# Side-chain swaps in a minibinder against the cyanophage baseplate Pam3 plug gp18 domain-containing protein

Target sequence: MAQYLKIDLVEKYNNSYSVILEEVEYRIEIKYNRRNDGWYLSFYDPQTYDLDADDNSDSMILGGKKLMPNQNILWRSNDDRLPTGVLAPMDTTRSENPAPVSLDNLGTSKQYELIYFTRQQVIDSQDG

Starting binder sequence: GYEFKDDGDNRREYRDDDITVTATLTKLIEDDDGYAATFLILIRDKDGNEQEFPIRMRIDSLDDLDFALVLAITMARYLYEN

All structures and binding outcomes described here were computed rather than measured.

## F53K, R58S and Y78W

Together, these swaps were expected to leave binding about as it was, so the starting design remained the parent sequence. Binder K53 lay against target R94, as phenylalanine had. S58 added a backbone hydrogen bond with target P69, and W78 extended tyrosine's contacts to target T92 and I115, without a net benefit.

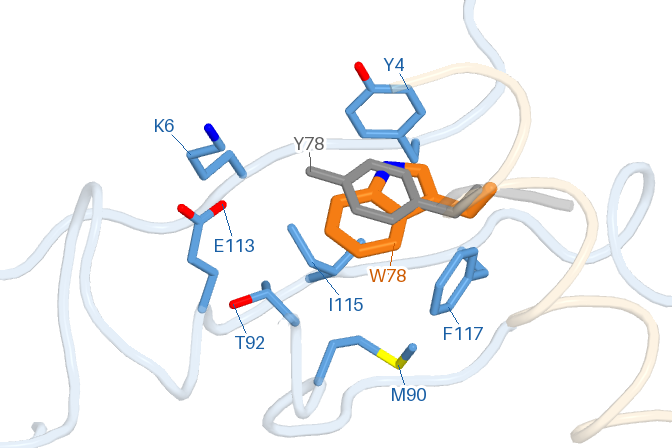
Y78W near target Y4, M90, I115 and F117, with the old side chain gray, the new one orange and target residues blue. The close-ups each come from a single predicted structure, whose polar contacts are dashed; the text follows the consensus of the predictions, so the two can differ.

## I55Y and D64M

With this pair, binding was likely to be comparable, and neither swap was kept. Binder Y55 gained a hydrogen bond to target N70, while M64 stayed against target W75 but gave up aspartate's salt bridge to target R76. The effects may have cancelled.

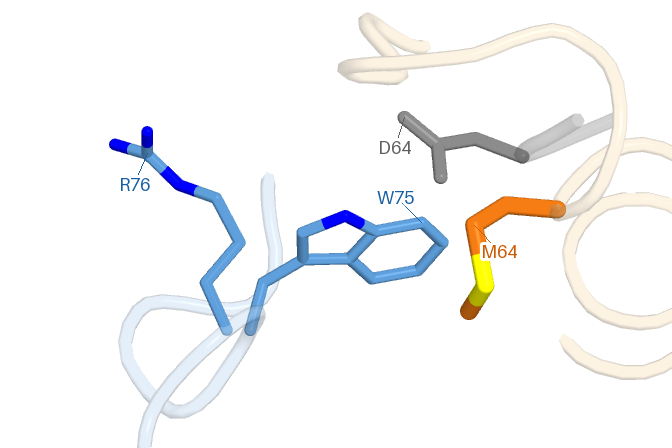
D64M beside target W75 and R76.

## R15K

Applied to the parent sequence, R15K favored predicted binding and was carried forward. Arginine had made no steady contact, and lysine only grazed target G128. Binder R12, Y14 and R77 gained contacts near the target's C-terminus, but the swap's own contacts did not explain the improvement.

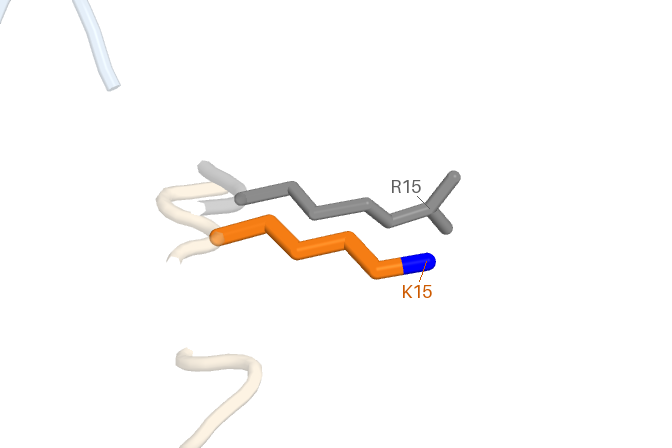
R15K, with no target residue close enough to draw.

## F53Y and L79Y

After these swaps, predicted affinity was higher, and both were retained. The ring at binder position 53 still rested against target R94. On the binder's helix, Y79 kept leucine's contacts with target M90 and R94 and hydrogen-bonded to the backbone of D91. The larger ring may have filled this site better, although neither swap was tested alone.

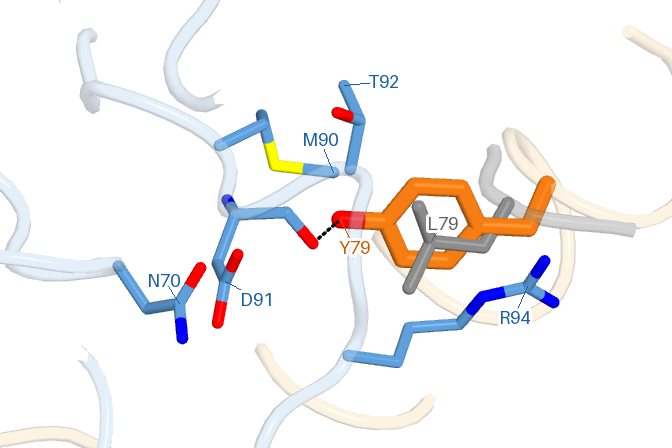
L79Y among target M90, D91, T92 and R94.

## R58A

R58A was expected to improve binding and joined the parent sequence. Arginine had only brushed target M68 and Q71; alanine settled against both, and its backbone hydrogen-bonded with target P69 and Q71. A small side chain probably let the binder's strand approach this loop, although serine had made the same contacts without a net gain when accompanied by other swaps.

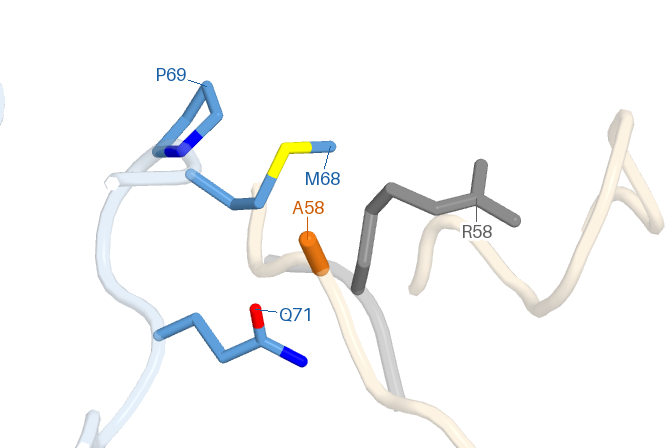
R58A beside target M68, P69 and Q71.

## V70I

With V70I, binding was likely to be similar, so valine stayed. Valine had touched target S125 and Q126, whereas isoleucine touched only Q126. The extra carbon apparently found nothing useful to fill.

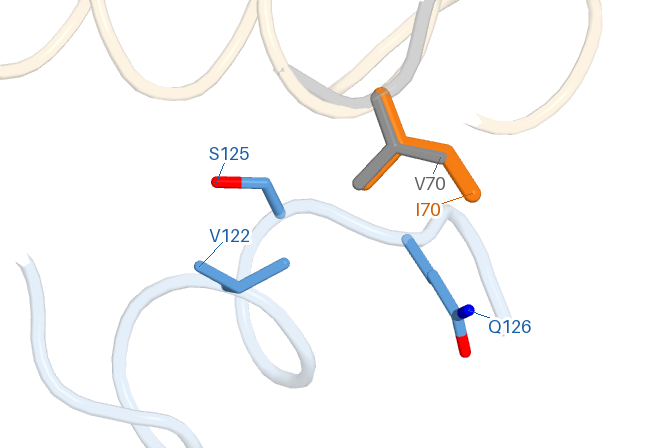
V70I near target V122, S125 and Q126.

## P54N and Y79F

Applied together, these swaps were roughly neutral for predicted binding and were set aside. Binder N54 replaced proline's packing against target E96 with a hydrogen bond. F79, lacking a hydroxyl, lost the bond to the backbone of target D91 but kept M90 and R94 and reached T92.

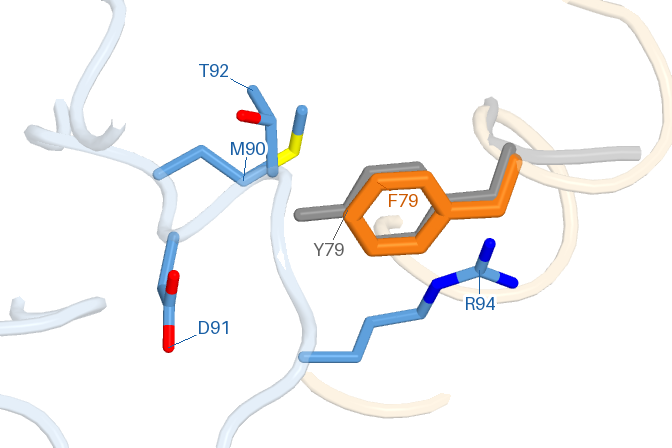
Y79F among target M90, D91, T92 and R94.

## K27R, F67D and Y79F

After this trial's swaps, modelled affinity was higher, and all three were carried forward. Binder position 27 had no steady target contact with either side chain. D67 kept phenylalanine's contact with target W75 but lost V86 and V122, while binder I59 and L71 gained contact with W75. F79 again exchanged the bond to target D91 for contact with T92. Repacking around W75 may have helped, but no single swap could be credited.

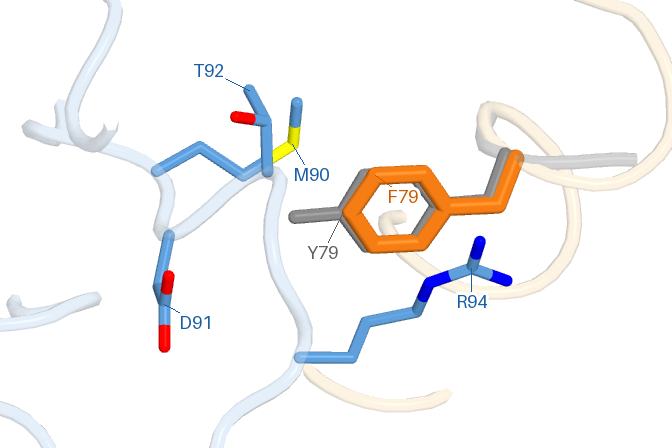
Y79F with target M90, D91, T92 and R94.

## M75W

M75W was expected to weaken binding and was discarded. The binder's methionine had lain against target N70, M90 and F117. Tryptophan left N70 and reached D91, T92 and I115, but binder Y78 and F79 lost target M90, and binder N82 lost its packing against target Y4. The rigid indole seemingly crowded out neighbors that flexible methionine had accommodated.

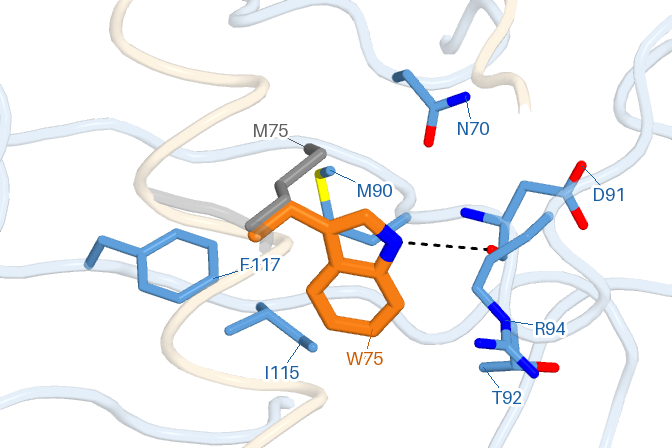
M75W amid target N70, M90, D91, I115 and F117.

## Y53Q, M57E and R77G

With these swaps, binding was likely to be far poorer, and they were rejected. No reliable complex was predicted. In the parent sequence, Y53 had rested on target R94, M57 had met target N70 and W75, and R77 had hydrogen-bonded to target Q121 and S125. Losing a ring, placing a charge at a packing site or loosening the helix with glycine could each have contributed.

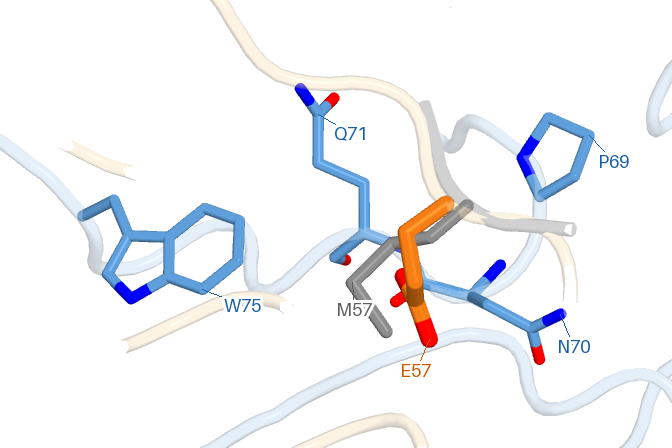
M57E, laid onto the earlier design's pose, near target N70 and W75.

## M57I

Applied alone, M57I made little difference to predicted binding and was not adopted. Isoleucine preserved methionine's contacts with target N70 and W75, suggesting that this strand position could accept a branched hydrophobic side chain.

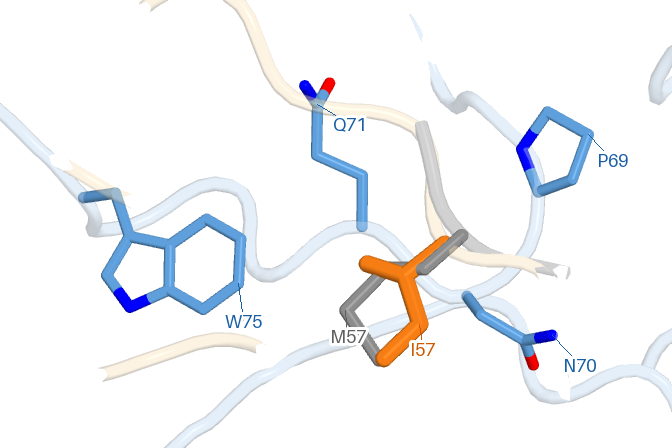
M57I beside target N70 and W75.

## G1P

After G1P, computed affinity was about the same, and glycine remained. Neither residue at the binder's N-terminus made steady contact with the target.

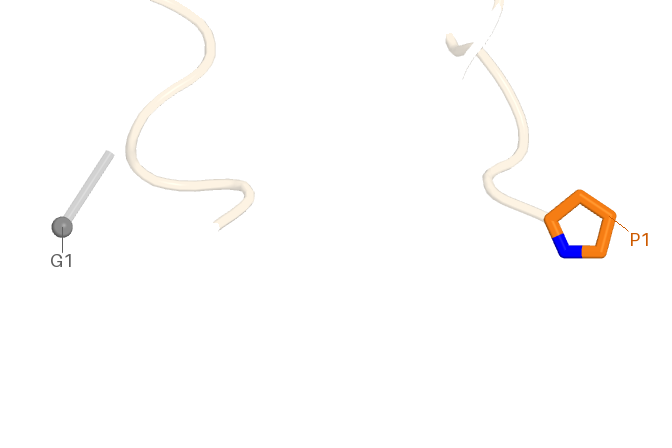
G1P, with the old binder laid onto the new pose and no target residue close enough to draw.

## M57L, A58N and Y78K

This combination was expected to weaken binding greatly and was dropped. The variant could not be placed on the target with confidence, so its contacts were unknown. M57L was chemically conservative, but A58N enlarged a residue close to target M68 and Q71. Y78K removed a ring from target Y4, M90, I115 and F117 and introduced a positive charge where tyrosine had hydrogen-bonded to target K6. Either change might have been costly.

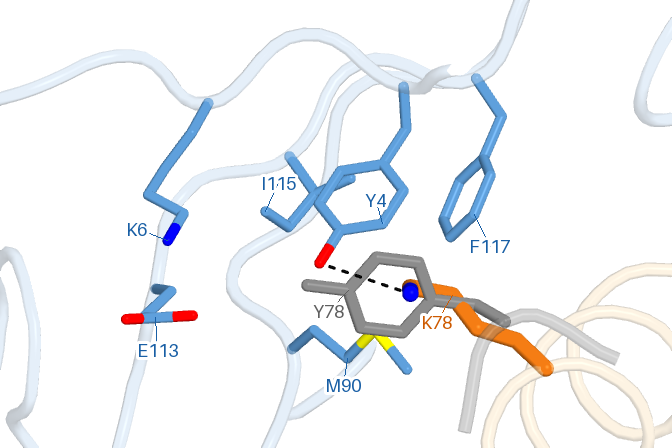
Y78K near target Y4, K6, M90, I115 and F117.

## D67R and Y78H

With this pair, binding was likely to be much poorer, and the parent sequence stood. Binder R67 kept aspartate's contact with target W75 and hydrogen-bonded to its backbone, but brought a positive charge close to target R76. H78 retained tyrosine's packing partners while trading the hydrogen bond to target K6 for one to Y4. Charge repulsion and the smaller, more polar ring were both plausible causes.

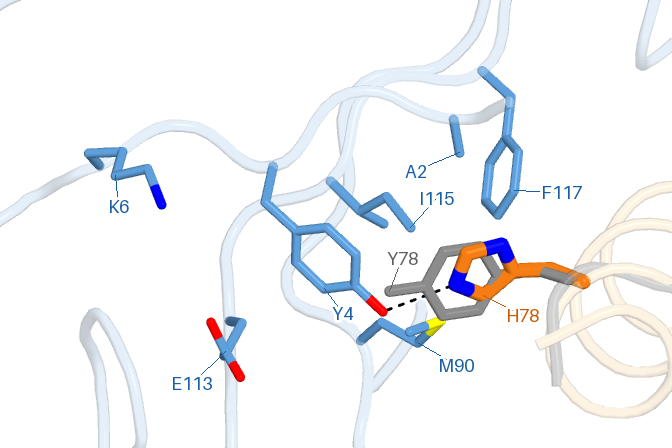
Y78H among target Y4, K6, M90, I115 and F117.

## V70I

Applied to the updated parent sequence, V70I was again about neutral for predicted binding and was not kept. Both side chains touched only target Q126, so added bulk brought this position no new partner.

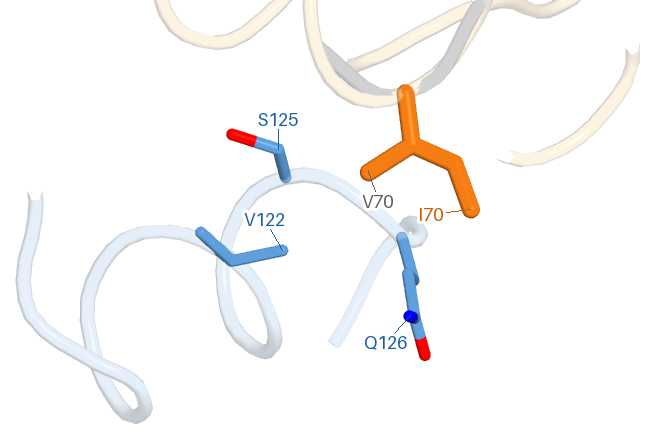
V70I alongside target V122, S125 and Q126.

## A58Q, I73F and T74N

After these swaps, predicted affinity was far lower, and none was retained. Binder Q58 preserved the backbone hydrogen bonds but lost alanine's close fit against target Q71. F73 lost isoleucine's contact with target S125, while N74 kept threonine's partners and added a hydrogen bond to target Q121. Binder R12 and Y14 also lost contacts near the target's C-terminus. The larger side chains may collectively have disturbed the fit.

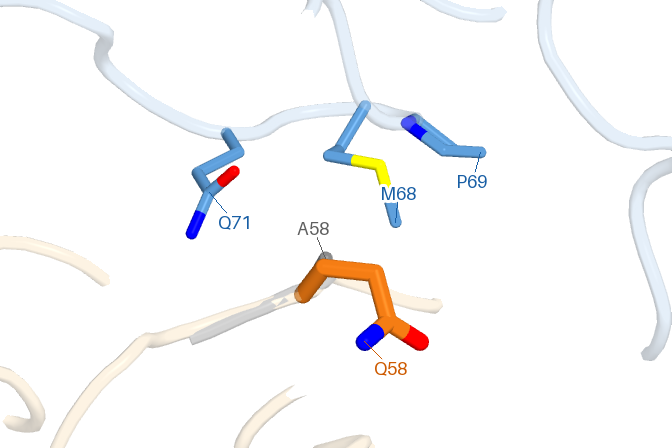
A58Q beside target M68, P69 and Q71.

## S61D

S61D was expected to leave binding essentially unchanged and was not adopted. In this binder loop, serine had only skimmed target R76. Aspartate lay against it but formed no salt bridge, which may explain why the complementary charge brought no gain.

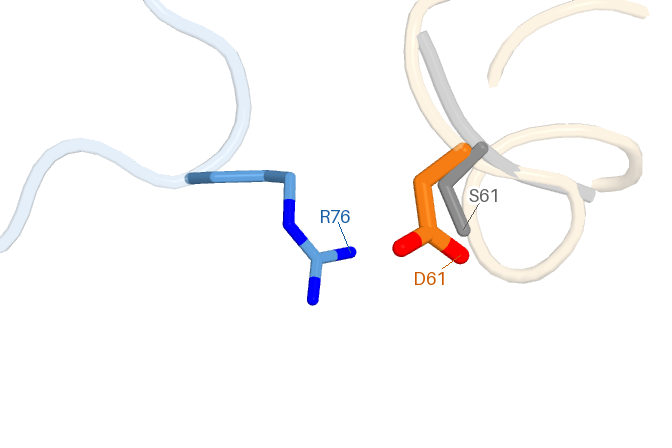
S61D next to target R76.

## Y14T and D60L

With these swaps, binding was likely to be poorer, so both were discarded. Binder T14 kept tyrosine's contacts with target S125 and G128 but exchanged D124 for D127. L60 could not reproduce aspartate's hydrogen bond to target Q71. Binder R77 also lost its bonds to target Q121 and S125, and binder Y78 its bond to target K6. These polar losses probably mattered, though the two swaps were not separated.

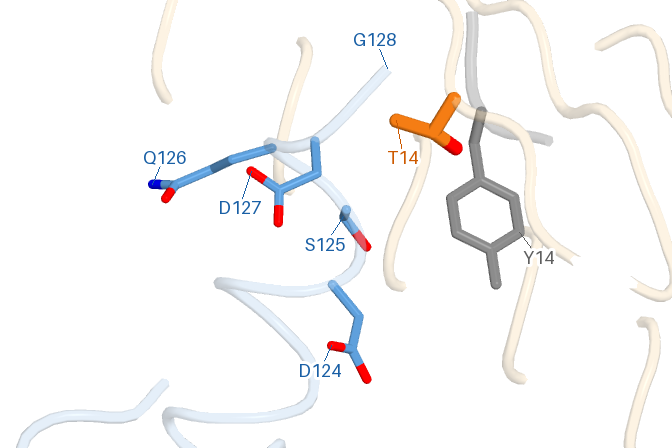
Y14T near target D124, S125, D127 and G128.

## The resulting design

The best design was the parent sequence established by K27R, F67D and Y79F. Relative to the start, it carried R15K, K27R, F53Y, R58A, F67D and L79F, and it was predicted to bind far better, with a confidently modelled interface.

Final binder sequence: GYEFKDDGDNRREYKDDDITVTATLTRLIEDDDGYAATFLILIRDKDGNEQEYPIRMAIDSLDDLDDALVLAITMARYFYEN

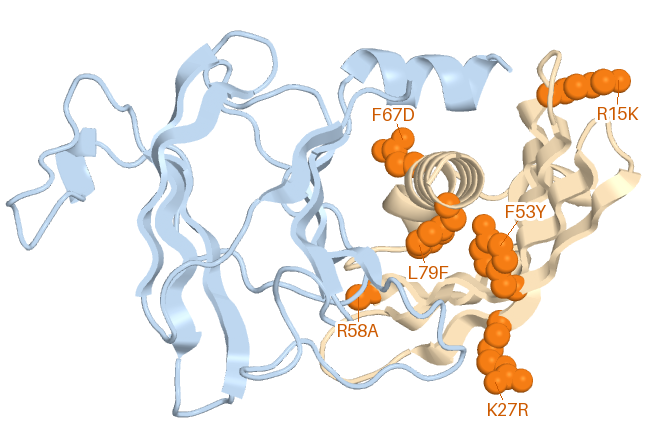
The whole final complex, with the target pale blue, the binder pale orange and side chains that differ from the start as orange spheres.

## What the predictions favored

Against the target's patch around M90 and F117, the predictions favored flexible methionine at binder position 75, a large aromatic at 78 and phenylalanine or tyrosine at 79. Along the target's M68–Q71 loop and nearby W75, they favored methionine or isoleucine at binder position 57 and alanine at 58, whose backbone supplied hydrogen bonds. The best design also placed binder Y53 against target R94, D60 by target Q71, and D64 and D67 near target W75 and R76. Binder Y14, I73, T74 and R77 held the target's C-terminal helix through packing and hydrogen bonds.

The clearest swap to avoid was tryptophan at binder position 75. Larger polar residues at 58, lysine or histidine at 78, glutamate at 57, glycine at 77 and a positive charge facing target R76 also accompanied poorer predicted binding, although only in combination with other swaps.